User: The target is an isochorismatase-like domain-containing protein from Actinomycetes: MAVQATLLDPTGMEEQETNSTLSPRPVSLKGLTIGLLDNTKPNATMLLDEIAKQLQQHHGAGEARLYTKDYFGTPVKQPLLEQIVAECDVVITAVGDCGSCSAATVADGILFERAGMPTVSITSDSFLMSGQAMATVQGFPGFDFYAVQHPMASLSADEVRERALTALPEVLRILGVEG

The starting design is a 64-residue minibinder: GLPDYDKFTEETLVVLAMAIQTDDGDTIDDKEFHRLIDKFDNADPDDFFDVARELIRYYMENLQ

Here is the predicted structure of the unmutated complex.
């Protein structure tokens, strides 16, 4: 992302010139390796783990692998992106619970989808506009991601579990799977 | 001159602030810049775009 190129068009993108097509969706999650991209925001790990457990227990998903970003506020770096694409079949990336991390989480999802990886990006609903703004700028207006109910940071383990259960139907829908 | 920062769209604010963090977040040795980065990372939703504008203005006027 280049500051100088952005300054030449400070109003943002009005036309789509980039690929806004999702990668092909799997027919089912049975046996698939789930990549969990943790941005280190509070409760991100627990949210991702609970969603992965539900997919494994009720949708036949295989191994879940946890990957951790070195910084929540910028897009995933190319070496980590390439590693996840090589090792996983689908990705869930969470949690965009600040302005910059919401934008970065959506940018990550777009990067994965353009690399051929079906991905679910999860932000909090307090920062939905930041994620939507990033999707528009990346040439993918209307990029489909899930906004979990804010707050996330102060939740108990039981409350995080409930957020994961609420998210699960939307995770499945975004991945394009029947169950 | 310099841009009219008050007319930046929310999309422009997010993209410019993100680009500044990506390109220069680890390399610039300036105390006010790092204070603004921390402020931006911790901003409430109601303040987020105003803080992004503040970061961008400081960067453009002092660090370019």
């Amino acid at each position: 992302m280049a500051v100088q190129a952005t300054l030449l068009d400070p109003t943002g993108m009005e036309e789509q010139e980039t690929n806004s097509t999702l990668s092909p969706r799997p027919v089912s999650l049975k046996g698939l390796t789930i990549g969990l991209l943790d941005n280190t925001k509070p409760n991100a790990t627990m949210l991702l783990d609970e969603i992965a457990k539900q997919l494994q227990q009720h949708h036949g998903a295989g191994e879940a692998r946890l990957y951790t970003k070195d910084y929540f506020g910028t897009p995933v770096k190319q070496p980590l992106l390439e590693q996840i694409v090589a090792e996983c079949d689908v990705v869930i990336t969470a949690v965009g619970d600040c302005g910059s991390c919401s934008a970065a989480t959506v940018a990550d999802g777009i990067l994965f989808e353009r690399a051929g990886m079906p991905t679910v990006s999860i932000t909090s609903d307090s920062f939905l506009m930041s994620g939507q703004a990033m999707a528009t700028v990346q040439g993918f207006p209307g990029f489909d991601f899930y906004a979990v109910q804010h707050p996330m940071a102060s939740l108990s383990a039981d409350e995080v579990r409930e957020r994961a259960l609420t998210a699960l139907p939307e995770v499945l829908r975004i991945l394009g799977v029947e169950g | 001159g310099l841009p009219d920062y008050d007319k930046f769209t929310e999309e422009t604010l997010v993209v410019l602030a993100m680009a500044i963090q990506t390109d220069d977040g680890d390399t610039i040795d300036d105390k006010e810049f790092h204070r603004l980065i921390d402020k931006f990372d911790n901003a409430d939703p109601d303040d987020f775009f105003d803080v992004a504008r503040e970061l961008i203005r400081y960067y453009m006027e002092n660090l370019q």

How does it sit?

Expert: Every structure and binding outcome here is computed rather than measured. The binder's first helix lies against the target's N-terminal region and its helix around Ala133, with binder Met18 nestled among target residues including Pro75, Ala103 and Met134. Binder Phe40 and Asp41, in the second helix, meet target Ser100, while the third helix reaches target Phe127 and Ser130. This design is our first reference.

User: Is binder mutation Val14→Tyr likely to hurt the interaction?

Expert: Yes, it is predicted to hurt. Val14, in the first helix, rests against target Ala133, whereas the tyrosine variant cannot be placed reliably. The space between the helices may be too tight for an aromatic ring.

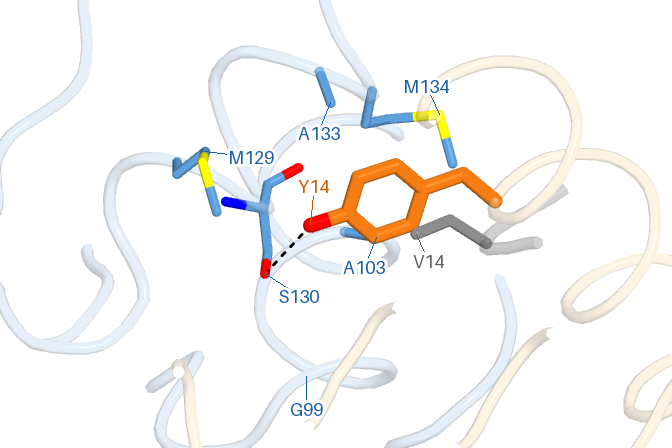
Val14→Tyr, with the old side chain gray, the new one orange and target residues, including Ala133 and Met134, blue. Each close-up shows one of several predicted models, with close polar atoms joined by dashes; a bond that most other predictions lack is treated as absent in the text.

User: Before I order Thr12→Leu, does it hurt binding?

Expert: Yes, predicted binding suffers. Thr12 leans on target Pro10 and hydrogen-bonds to the target backbone at Pro10 and Gly12. Leucine has no hydroxyl to offer that loop, which may explain why no convincing complex emerges.

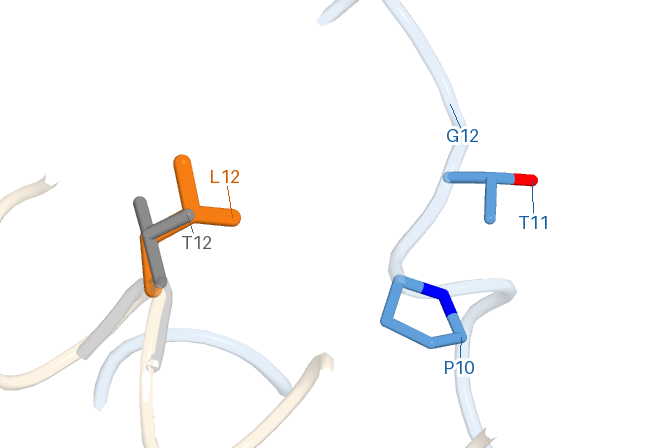
Thr12→Leu beside target Pro10, Thr11 and Gly12.

User: Does the Glu11→Leu variant bind less or more avidly than the reference?

Expert: Less avidly, by prediction. Glu11 lies along target Ala133, Thr136 and Val137, and with leucine the binder's placement becomes uncertain. Perhaps this spot suits a flexible chain whose charged tip can stay in water.

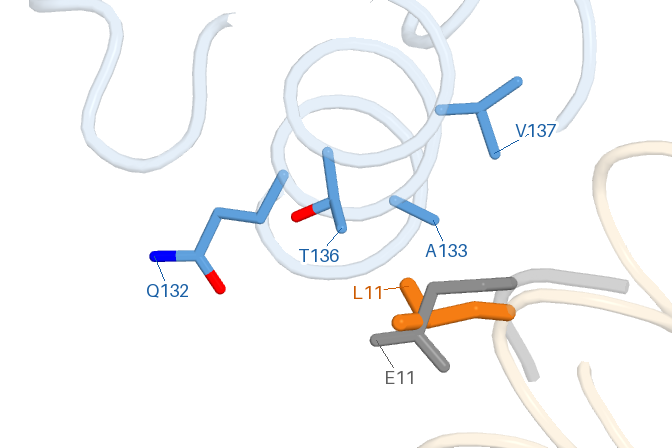
Glu11→Leu near target Ala133, Thr136 and Val137.

User: If we make Asp41→Glu, do we lose affinity?

Expert: Yes, predicted affinity falls. Asp41 hydrogen-bonds to target Tyr71 and Ser100 and touches target Phe72. Glutamate keeps the charge, yet gives no dependable arrangement. Its extra methylene probably carries the carboxylate past those partners.

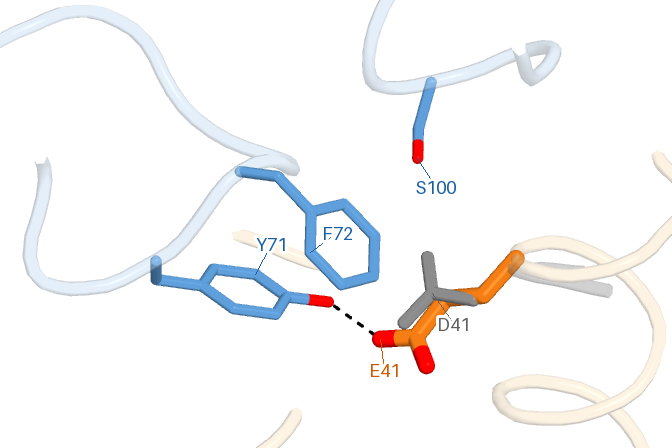
Asp41→Glu with target Tyr71, Phe72 and Ser100.

User: Is Asp23→Glu likely to hurt the interaction?

Expert: No, the modelled interaction stays about the same. Asp23, late in the first helix, grazes target Met1, Ala2 and Val3, while glutamate brushes only Met1. Binder Gln21 gains contacts with target Tyr71 and Gly73, but without evident benefit, so the reference stands.

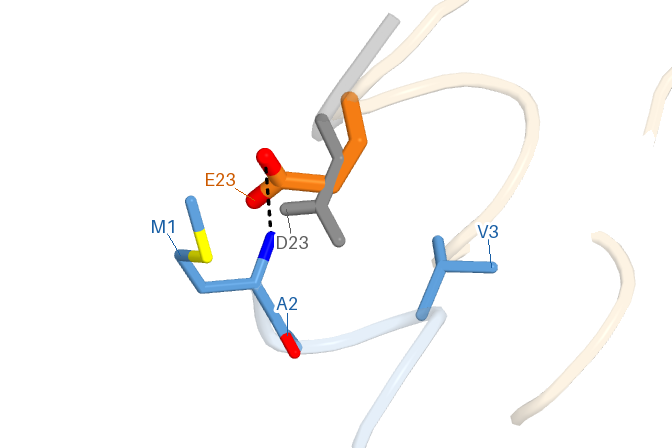
Asp23→Glu near target Met1, Ala2 and Val3.

User: Before Gln21→Gly goes on the order sheet, does it hurt binding?

Expert: Yes, binding is expected to suffer. Gln21 hydrogen-bonds to target Tyr71, and the glycine variant has no trustworthy fit. Removing the side chain may leave a gap or loosen the first helix.

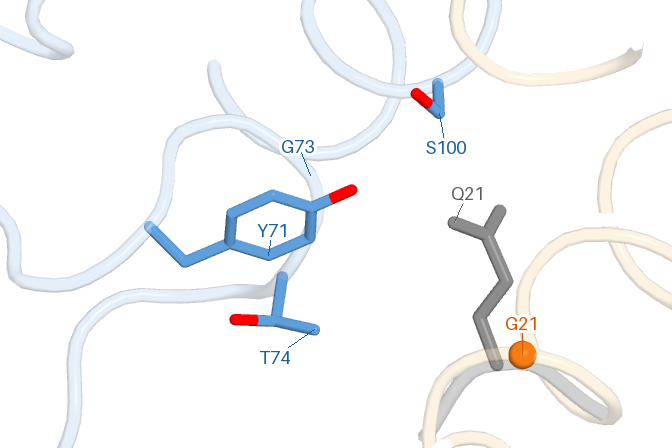
Gln21→Gly with target Tyr71, Gly73, Thr74 and Ser100.

User: Does Asp23→Trp bind less or more avidly than the reference?

Expert: Less avidly, as computed. Aspartate only skims the target's N-terminus, but with tryptophan the complex is poorly defined. Since glutamate is tolerated, the likely trouble is bulk or the missing negative charge.

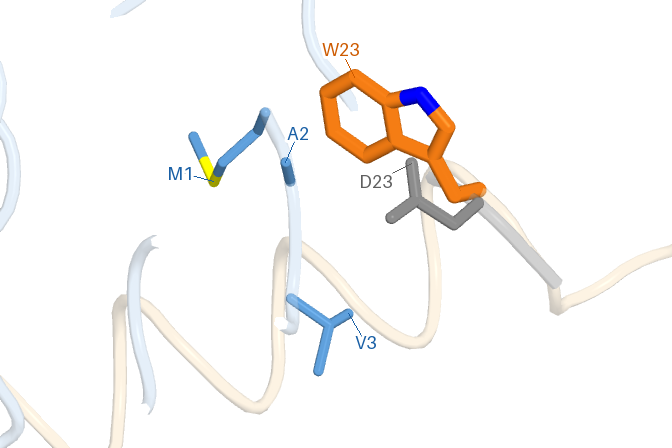
Asp23→Trp, laid onto the reference's pose, beside target Met1, Ala2 and Val3.

User: If we make Gly25→Arg, do we lose affinity?

Expert: No, predicted affinity rises sharply. Gly25, in a binder loop, has no lasting target contact. Arginine lies against target Tyr71, and binder Gln21 now presses on that residue too. The long chain and flat, charged guanidinium group plausibly suit the aromatic ring. This variant becomes the reference.

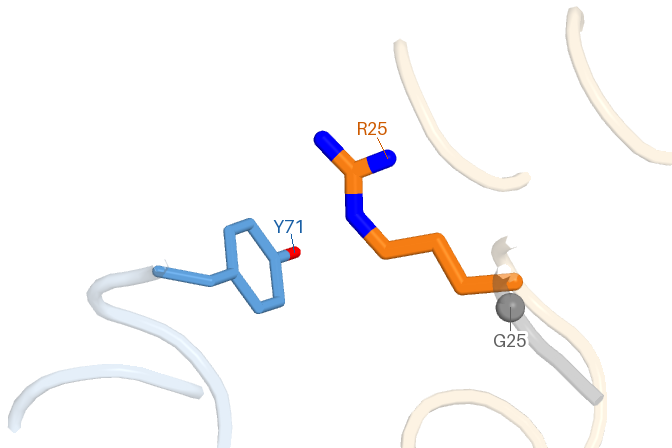
Gly25→Arg beside target Tyr71.

User: Is Gln21→Leu likely to hurt the interaction?

Expert: No, it is predicted to help. Glutamine's hydrogen bond and packing with target Tyr71 give way to light touches on target Tyr71, Gly73, Thr74 and Ser100, so the contacts don't explain the gain. Leucine favors helices and retains bulk, which could be why it helps where glycine hurts. Leu21 joins Arg25 in the reference.

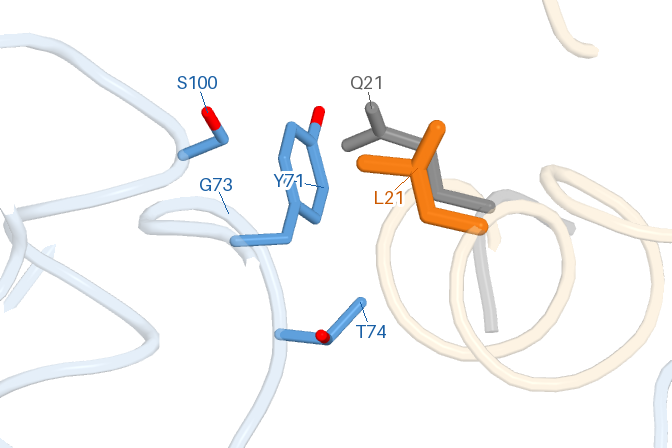
Gln21→Leu among target Tyr71, Gly73, Thr74 and Ser100.

User: Before I order Val15→Gly, does it hurt binding?

Expert: No, predicted binding improves. In the reference, Val15 sits against target Met13 and Val137. Glycine hardly reaches Val137, and binder Glu11 loses its contact there too. These losses don't account for the improvement, though removing valine might relieve crowding. Gly15 is carried forward.

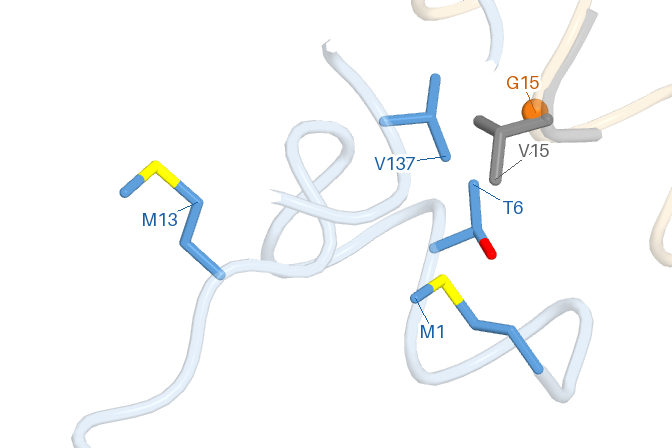
Val15→Gly near target Thr6, Met13 and Val137.

User: Does Glu10→Asn bind less or more avidly than this reference?

Expert: About equally, by prediction. Binder Glu10 just brushes target Ala133, and asparagine brushes target Met129 as well. Either polar side chain seems acceptable at this rim position, and Glu10 stays.

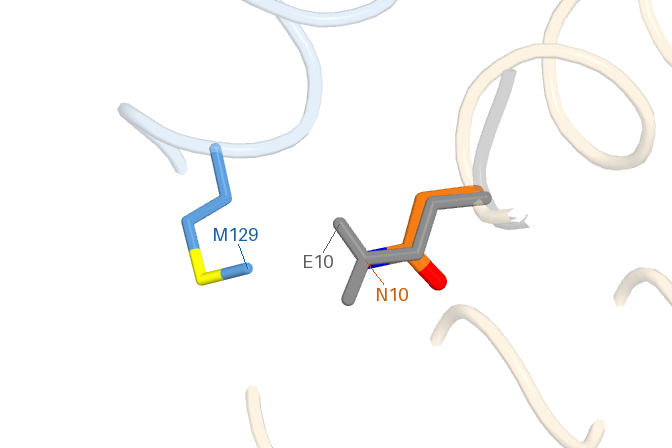
Glu10→Asn near target Met129.

User: If we make Ala17→Ser, do we lose affinity?

Expert: No, predicted affinity is kept. Neither residue makes consistent contact with the target from this first-helix position, so the added hydroxyl probably has little to do. The reference keeps alanine.

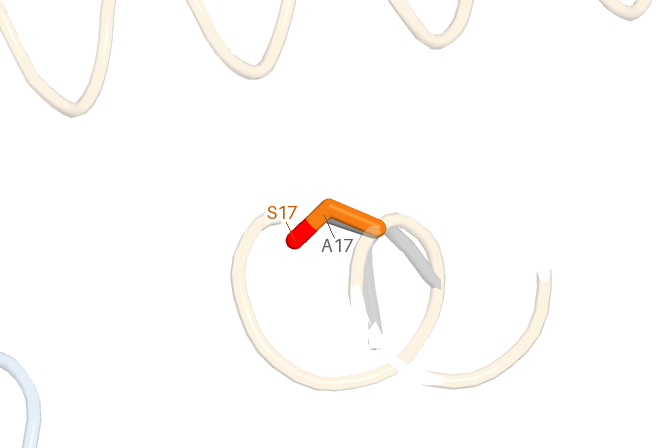
Ala17→Ser, with no target residue close enough to draw.

User: Is Ala19→Ile likely to hurt the interaction?

Expert: No, the computed interaction is much the same. Ala19 contacts target Val3, and isoleucine adds target Ala2 and Thr6. Elsewhere, binder Phe8 picks up target Leu7, while binder Leu16 and Met60 pick up target Val3. Extra nonpolar contact here apparently adds little, and the mutation is not kept.

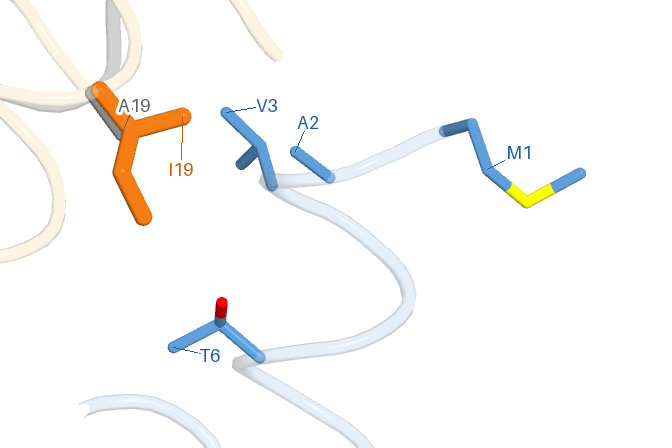
Ala19→Ile with target Met1, Ala2, Val3 and Thr6.

User: Before Leu16→Lys goes on the order sheet, does it hurt binding?

Expert: No, it is predicted to be essentially neutral. Leu16 rests on target Thr6 and Leu7, whereas lysine holds no stable contact. That suggests this bit of nonpolar packing is dispensable. The reference is unchanged.

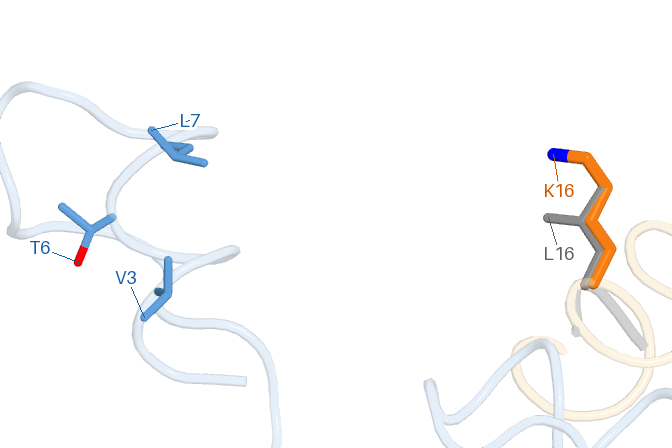
Leu16→Lys near target Val3, Thr6 and Leu7.

User: Does Phe40→Asp bind less or more avidly than the reference?

Expert: Far less avidly, as modelled. Phe40 lies against target Ser100. Aspartate touches target Cys98 and hydrogen-bonds to the target's Ser100 side chain and the backbone of Gly99 and Ser100. However, the binder shifts: its Arg25 leaves target Tyr71, and its Asp41 loses target Tyr71 and Phe72. The new bonds seem a poor trade for that grip, so Phe40 stays.

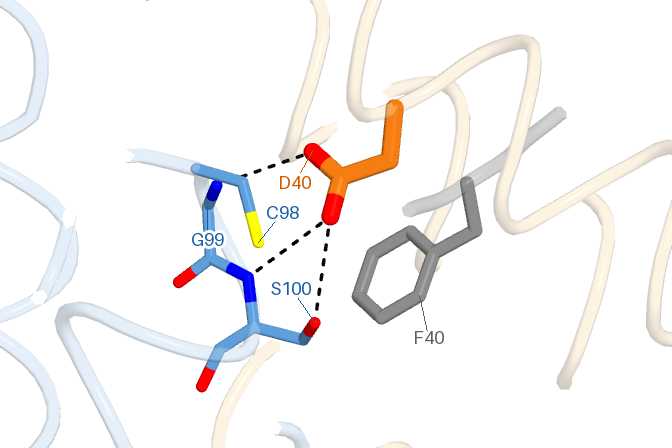
Phe40→Asp with target Cys98, Gly99 and Ser100.

User: Which design is best overall?

Expert: The one carrying Val15→Gly + Gln21→Leu + Gly25→Arg, which has a confidently modelled interface and is predicted to bind far better than the start: GLPDYDKFTEETLVGLAMAILTDDRDTIDDKEFHRLIDKFDNADPDDFFDVARELIRYYMENLQ

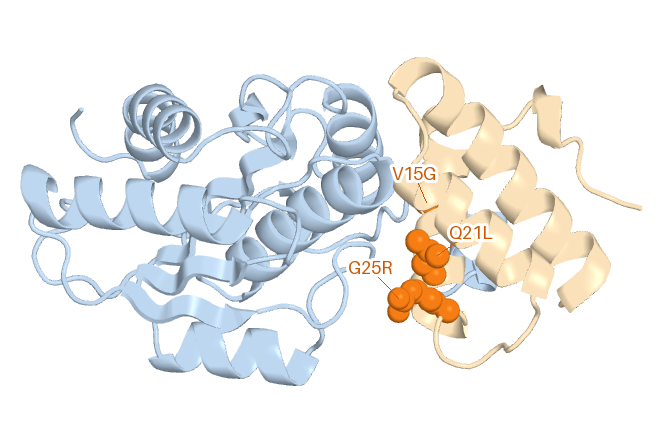
The final complex, with the target pale blue, the binder pale orange and the side chains that differ from the start as orange spheres.

User: What does this target want from a binder?

Expert: The predictions favor a firm hold around target Tyr71, Phe72 and Ser100, with arginine at binder position 25, the short aspartate at 41 and phenylalanine rather than aspartate at 40. Along the binder's first helix, they favor glutamate at 11, hydrogen-bonding threonine at 12, compact valine at 14, glycine at 15 and leucine at 21. Binder Met18, Pro45 and Phe48 also supply packing, though no variant tests them.

Binder positions 10, 16, 17 and 19 tolerate the substitutions tried, and 23 accepts either acidic residue. The predictions argue against large aromatics at 14 or 23, leucine at 11 or 12, glycine at 21, a longer acid at 41, and new hydrogen bonds that come at the cost of contact with target Tyr71.